A binder for this site has to cover greasy and aromatic side chains that are interspersed with charged ones. Burying the former is generally favorable, but a charge stripped of its water needs a polar partner in return. The target is a cytoplasmic protein from Moraxella, possibly a single domain of it, and the binder is a nanobody.

Target sequence: MKSYPIFELKALHGLCTNHRNLLKKYQQCACFHCLTYFDYSDIQKEDWIDNNDTALCPYCGIDAVLPNDFNNLIEENLLKTMQKYFFS

Starting nanobody: QVQLVESGGGLVQAGDSLRLSCAASGRTDSINAMAWFRQAPGKEREFVAAIIWKYGVTYYADSVRGRFTISKDNAKNTVNLRMNSLKSEDTAIYYCAATVSLYRREPNPGTGEVYWGQGTQVTVSS

A model of the two together, with the target as the first chain:
Amino acid sequence: MKSYPIFELKALHGLCTNHRNLLKKYQQCACFHCLTYFDYSDIQKEDWIDNNDTALCPYCGIDAVLPNDFNNLIEENLLKTMQKYFFS
Amino acid sequence: QVQLVESGGGLVQAGDSLRLSCAASGRTDSINAMAWFRQAPGKEREFVAAIIWKYGVTYYADSVRGRFTISKDNAKNTVNLRMNSLKSEDTAIYYCAATVSLYRREPNPGTGEVYWGQGTQVTVSS
């Protein structure tokens, strides 16, 4: 099983704030707190913070939302690794 | 496989600036992240800064935040470290690192290997 170095996880964490343009660009989203995949359109008006630039997960309410690009870089193992590192 | 070559090290005085570069060659299309580490005499290698290649997001050690800037040049497969306001505590061998994808369709994909350069010496005198 392959792992992610901590410095890479910490850098990737930067994708969960001030990311509205990226979320809109890719349309697909994932939360590394509750491991739910969802569409940009699922994010409601009240779920935006930081001057409407950071999304809260519409399913768990945590600011752990990542863009899920068409290359599937944000994949299930990465999400689980980030969940474990940042929330356990 | 990826090969990394650092350049730009040297002897400078406290308060000076330096720019380090790290050129990547080989299977560079599989690079996920690049980073700088450093190792001072008698100390363990420590993290300095990282950048995620695809997205450009960065992360810095607290000791360098605000003074150092990591950046990338996609056209040259190069990562740079601009070091401002250098202190004697910044004296170290600086190592470039790259993480690469060992992409195959696997149940648990991730970063496969970390590649290291040979290092470049930075010495900051008072």

Every statement about binding here is inferred from predicted structures, and nothing is measured. Residues are numbered sequentially along each chain, not by an antibody scheme.

At the start, the binder's A35, F37, F47 and A50 surround target F7. CDR2 lies against the target helix bearing A11 and L15, while CDR3 reaches target E8 and the N-terminal loop. Each variant is built on the running best and compared with it.

## Variant 1: positions 54 and 102

K to S at position 54, together with L to I at position 102, is predicted to be beneficial for binding. In CDR2, K54 forms a salt bridge with target D69, whereas S54 rests against target L73. In CDR3, I102 gives up the leucine's contact with target K2.

Binder Y55 gains packing on target L12 and a hydrogen bond to the backbone of target P67, and binder N32 bonds to target E8, although binder P109 loses a backbone bond to target Y4. A closer CDR2 fit may explain the gain, but neither replacement can be credited alone. Both are carried forward.

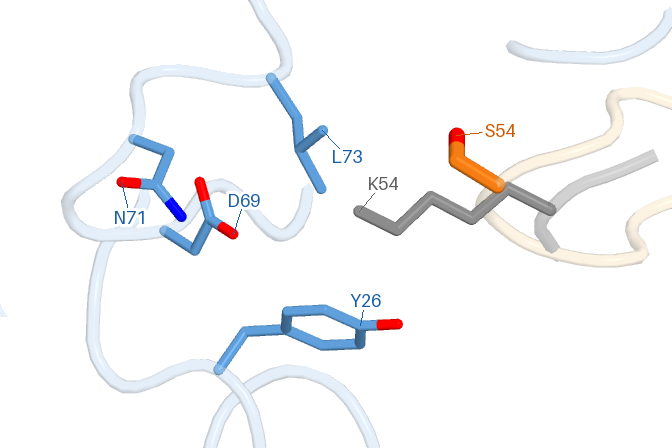
K to S at position 54, with the old side chain in gray, the new in orange, and target Y26, D69, N71 and L73 in blue. These views use one predicted model apiece and draw its polar contacts as dashes; the text goes by what most predictions agree on, which may be fewer bonds.

## Variant 2: position 110

With G to L at position 110, the modelled binder holds the target less firmly. This CDR3 glycine only grazes target Y4, E75 and N77, and leucine finds no lasting partner. Target E8 also loses packing from binder T99 and a hydrogen bond from binder T111, so the loop may depend on glycine's flexibility. G110 stays.

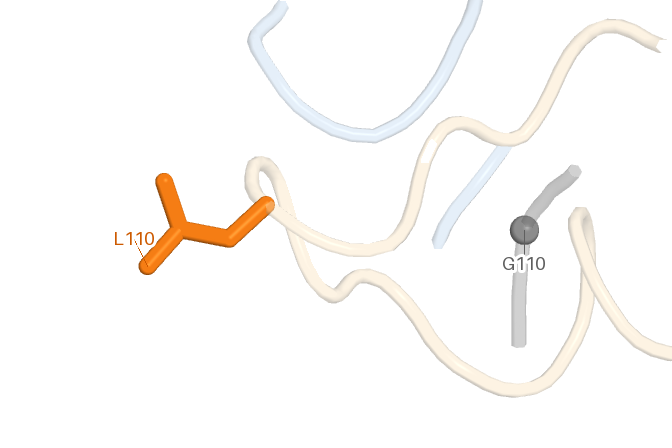
G to L at position 110, with the old binder overlaid on the new pose and no target residue close enough to draw.

## Variant 3: position 111

The variant with T to I at position 111 has weaker predicted binding than the running best. In CDR3, T111 touches target P5 and hydrogen-bonds to target E8. Isoleucine has no hydroxyl and contacts target K2 instead, while binder T99 again loses its packing on E8. Removing a partner from that carboxylate without supplying another is the likely cost. T111 stays.

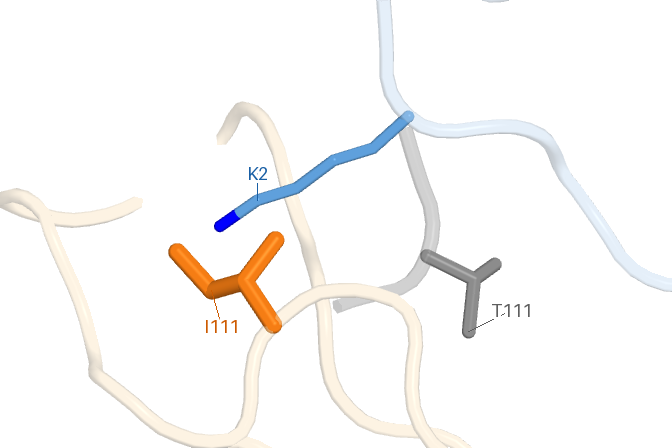
T to I at position 111 near target K2, with the old binder overlaid on the new pose.

## Variant 4: position 112

Per the model, G to R at position 112 probably boosts affinity. The glycine has no stable contact, but arginine reaches out from CDR3 to lie against target Y4, P5 and E8 and form salt bridges with target E8 and E75. Binder N32 and T111 lose their hydrogen bonds to E8, and binder T99 its packing there, yet the charged partner apparently more than compensates. R112 joins the running best.

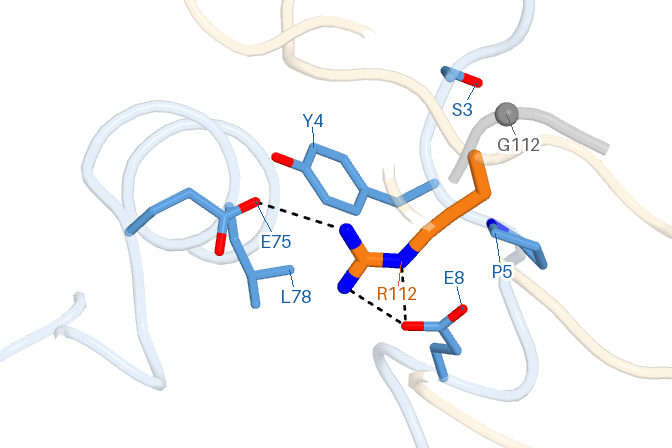
G to R at position 112, among target Y4, P5, E8 and E75.

## Variant 5: position 112

As far as predicted binding goes, R to K at position 112 is strongly detrimental. Lysine keeps the positive charge but sustains none of arginine's contacts. This suggests that the flat guanidinium group matters, since it can both pack and donate hydrogen bonds in several directions. R112 stays.

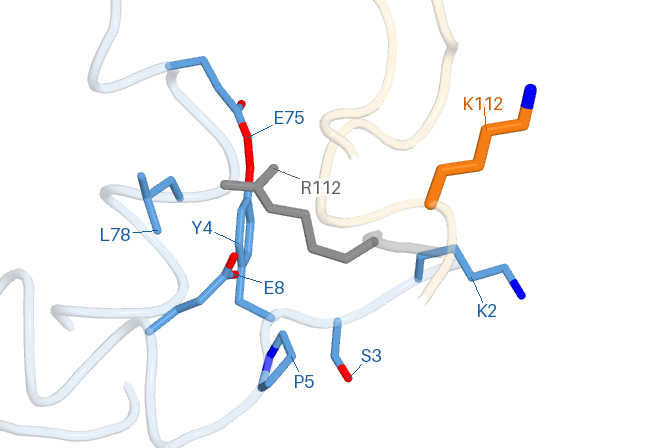
R to K at position 112, near target Y4, P5, E8 and E75.

## Variant 6: positions 111 and 112

With T to N at position 111 and R to K at position 112, the binder is expected to hold the target far less firmly. T111, which now touches target K2, and the salt-bridging R112 are both gone, and no reliable binding arrangement emerges. Lysine alone already causes a large predicted loss, so asparagine's effect cannot be read. Both are dropped.

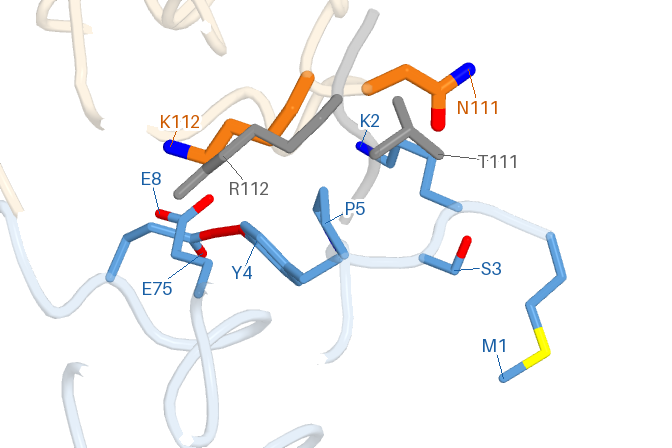
T to N at position 111 and R to K at position 112, near target K2, Y4, P5, E8 and E75.

## Variant 7: position 59

For Y to F at position 59, computed binding is on par with that of the running best. Either ring in this CDR2 position lies against target K10 and A11, so the hydroxyl seems dispensable. A new backbone hydrogen bond between binder S54 and target Y26 brings no clear benefit. Y59 stays.

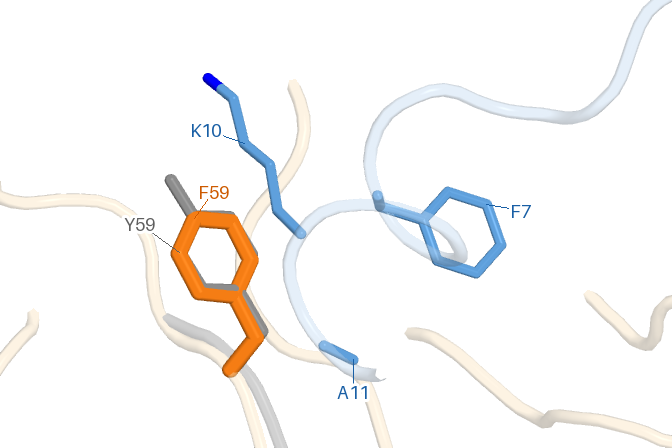
Y to F at position 59, beside target F7, K10 and A11.

## Variant 8: positions 55 and 110

Per the model, Y to S at position 55 with G to E at position 110 probably lowers affinity sharply. Binder Y55 fills a largely hydrophobic patch formed by target L12, L15, Y26, P67, L73 and I74, while G110 skims the target's N-terminal loop. The variant cannot be placed on the target with confidence. Losing the ring or constraining CDR3 could each be responsible, and neither replacement is kept.

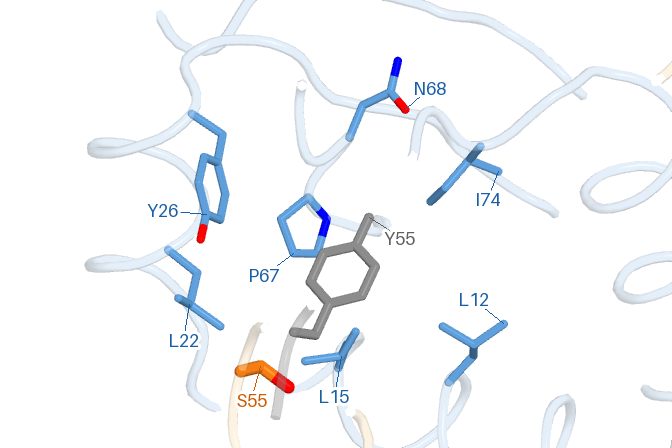
Y to S at position 55, among target L12, L15, Y26, P67 and I74.

## Variant 9: position 55

Y to F at position 55 is neutral for predicted binding. Phenylalanine loses the hydrogen bond to the backbone of target P67 and the contacts with target L12 and I74. It still covers target L15, Y26, P67 and L73, and adds N68 and D69, while binder G110 gains a backbone bond to target S3. The ring appears to matter more than its hydroxyl. Y55 stays.

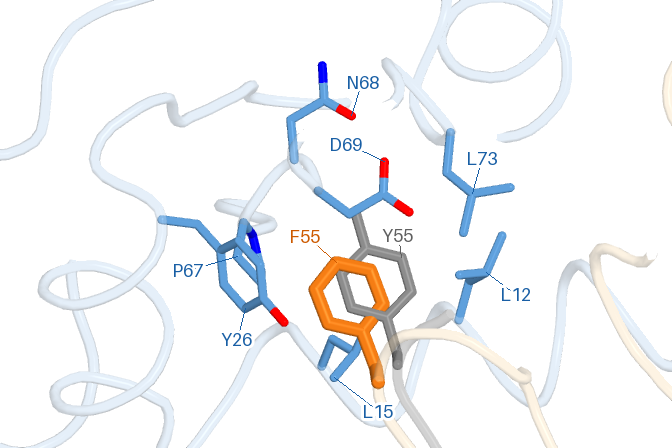
Y to F at position 55, among target L15, Y26, P67, D69 and L73.

## Variant 10: position 55

With Y to A at position 55, the modelled binder holds the target much less firmly. Of the whole patch, alanine reaches only target L15, and binder I52 loses contact with target E8. Set beside the phenylalanine result, this points to a need for a large side chain to cover the hydrophobic surface. Y55 stays.

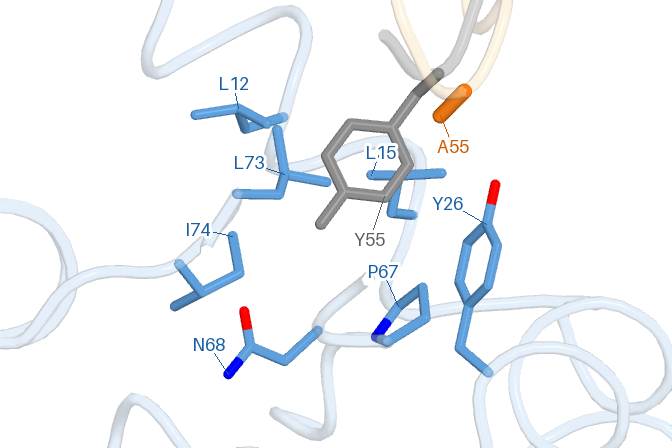
Y to A at position 55, facing target L12, L15, Y26, P67 and L73.

## Variant 11: position 112

Predicted binding with R to N at position 112 is far weaker than that of the running best. Asparagine touches target Y4 and hydrogen-bonds to target E8, but both salt bridges and the packing on target P5 disappear. A short, neutral amide seems a poor substitute for arginine's reach and charge. R112 stays.

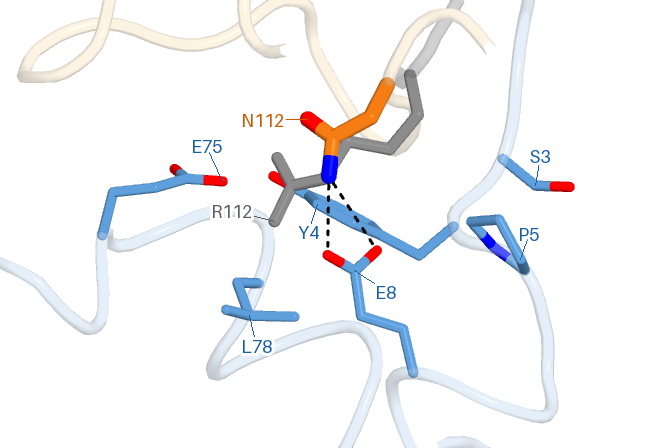
R to N at position 112, near target Y4, P5, E8 and E75.

## Variant 12: position 112

Per the model, R to D at position 112 probably lowers affinity greatly. Aspartate keeps contact with target Y4 but puts a negative charge beside target E8, likely turning attraction into repulsion. A new contact between binder T111 and target S3 does not make up for it. R112 stays.

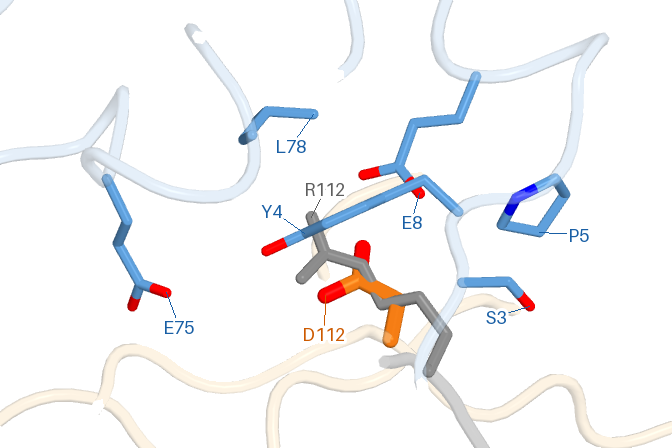
R to D at position 112, near target Y4, P5, E8 and E75.

## Variant 13: position 99

As far as computed binding goes, T to S at position 99 is beneficial. Serine at this CDR3 position preserves both the contact with target F7 and the hydrogen bond to target E8. It also reaches target P5, as binder V114 now does. Removing a methyl group plausibly lets the proline settle closer. S99 is carried forward.

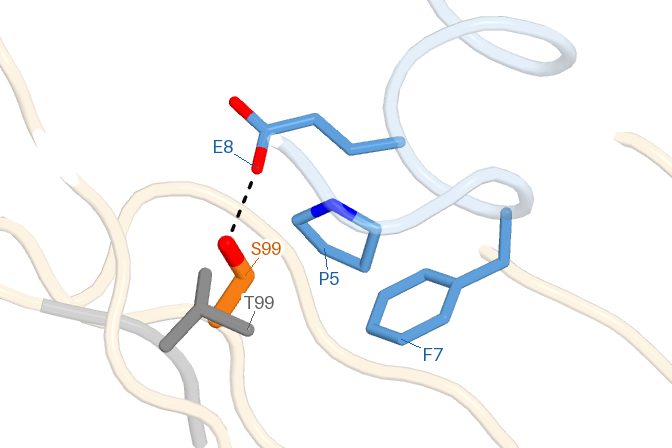
T to S at position 99, beside target P5, F7 and E8.

## Variant 14: positions 50 and 59

With A to R at position 50 and Y to Q at position 59, the binder is predicted to hold the target far less firmly. In CDR2, A50 borders target F7 and Y59 covers target K10 and A11, but the variant yields no dependable pose. Arginine may crowd F7, or glutamine may cover the helix poorly; the two effects cannot be separated. Both replacements are dropped.

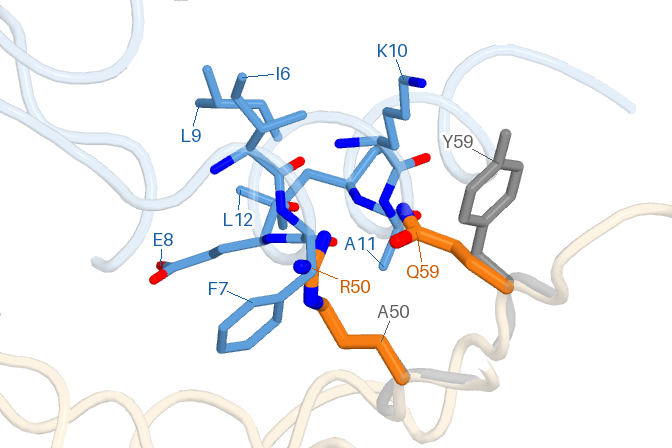
A to R at position 50 and Y to Q at position 59, overlaid on the earlier design's pose near target F7, K10 and A11.

## Variant 15: position 114

The variant with V to W at position 114 has much weaker predicted binding than the running best. Tryptophan in CDR3 keeps valine's contact with target P5 and adds target F7, and binder S54 gains a backbone bond to target Y26. However, binder A33 and I52 lose target E8, and binder V57 loses target G14. The bulky ring may lever the target helix out of place. V114 stays.

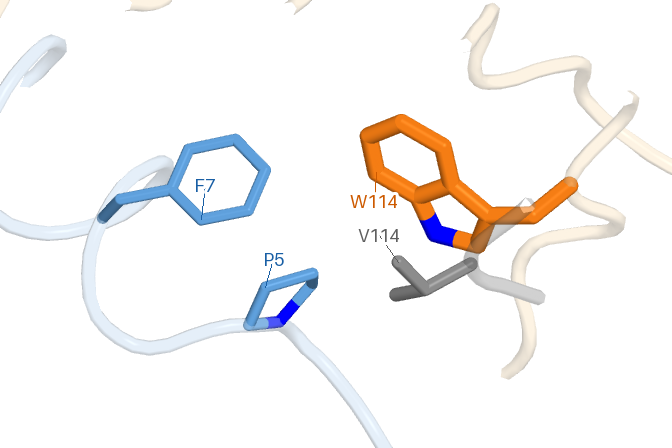
V to W at position 114, beside target P5 and F7.

## Variant 16: position 35

Per the model, A to W at position 35 probably lowers affinity severely. This CDR1 alanine lines the pocket for target F7, and with tryptophan no convincing complex is found. The indole likely occupies space that F7 needs. A35 stays.

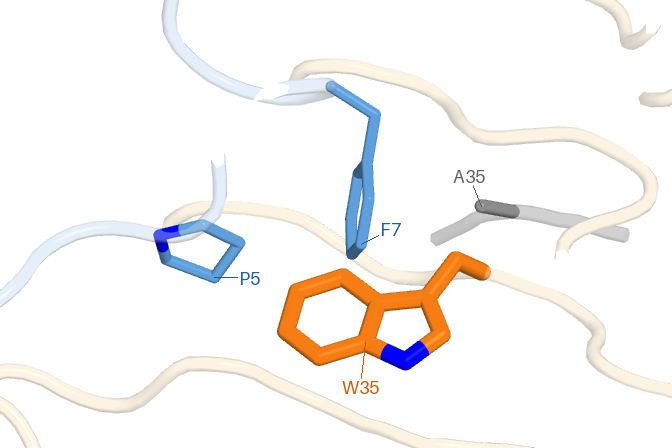
A to W at position 35, near target P5 and F7.

## Variant 17: positions 54 and 99

S to R at position 54, combined with S to F at position 99, is predicted to be detrimental to binding. R54 trades serine's current hydrogen bond with target D69 for a salt bridge, touches target L73 and makes a backbone bond to target Y26. F99 keeps target P5 and F7 but cannot hydrogen-bond to target E8.

Packing also shifts: target F7 gains binder A33 and Y59 but loses binder F37. The lost hydroxyl and added bulk at position 99 may outweigh the salt bridge, though neither replacement is isolated. Both serines stay.

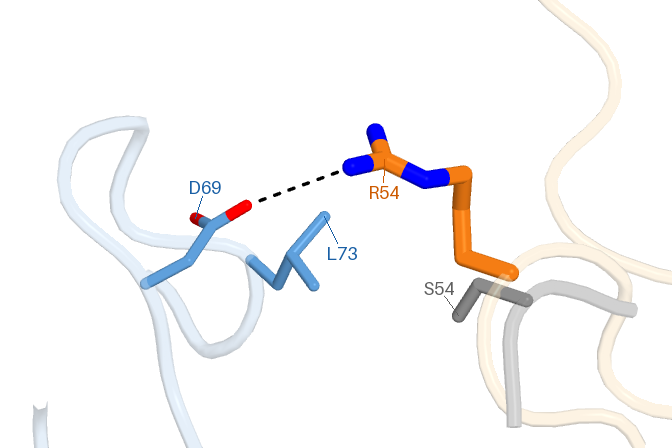
S to R at position 54, beside target D69 and L73.

## The resulting design

The best design overall is variant 13, which carries K to S at position 54, T to S at position 99, L to I at position 102 and G to R at position 112. Its interface is modelled with confidence, and its predicted binding is far stronger than that of the starting nanobody.

Final sequence: QVQLVESGGGLVQAGDSLRLSCAASGRTDSINAMAWFRQAPGKEREFVAAIIWSYGVTYYADSVRGRFTISKDNAKNTVNLRMNSLKSEDTAIYYCAASVSIYRREPNPGTREVYWGQGTQVTVSS

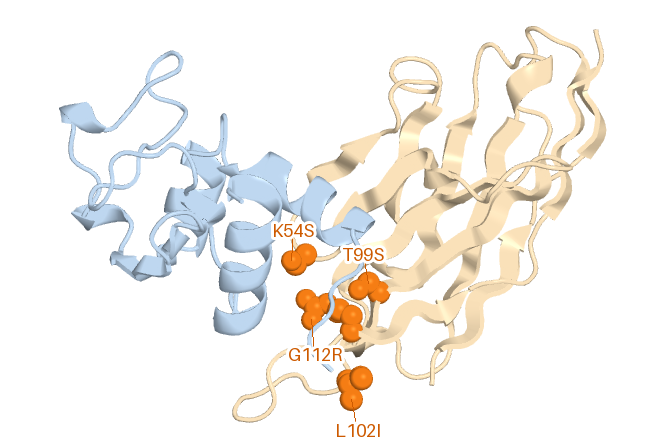
The whole final complex, with the target in pale blue, the binder in pale orange and the side chains that differ from the start as orange spheres.

The predictions favor a binder that leaves room for target F7, in a pocket lined by the small A35, A50 and A97 and the aromatic F37 and F47. For target E8, they favor a small hydroxyl at binder position 99 and arginine at 112, whose salt bridge to E8 persists in the final model although the one to target E75 does not. The patch around target L15, Y26, P67 and L73 calls for an aromatic ring at binder position 55. Tyrosine and phenylalanine serve about equally there, as they do at position 59 over target K10 and A11. S54 and I102 are supported only as a pair.

The predictions disfavor tryptophan at binder positions 35 and 114, a small side chain at 55, and lysine, asparagine or aspartate at 112. They also argue against leucine at 110 and isoleucine at 111, both of which weaken the contacts around target E8.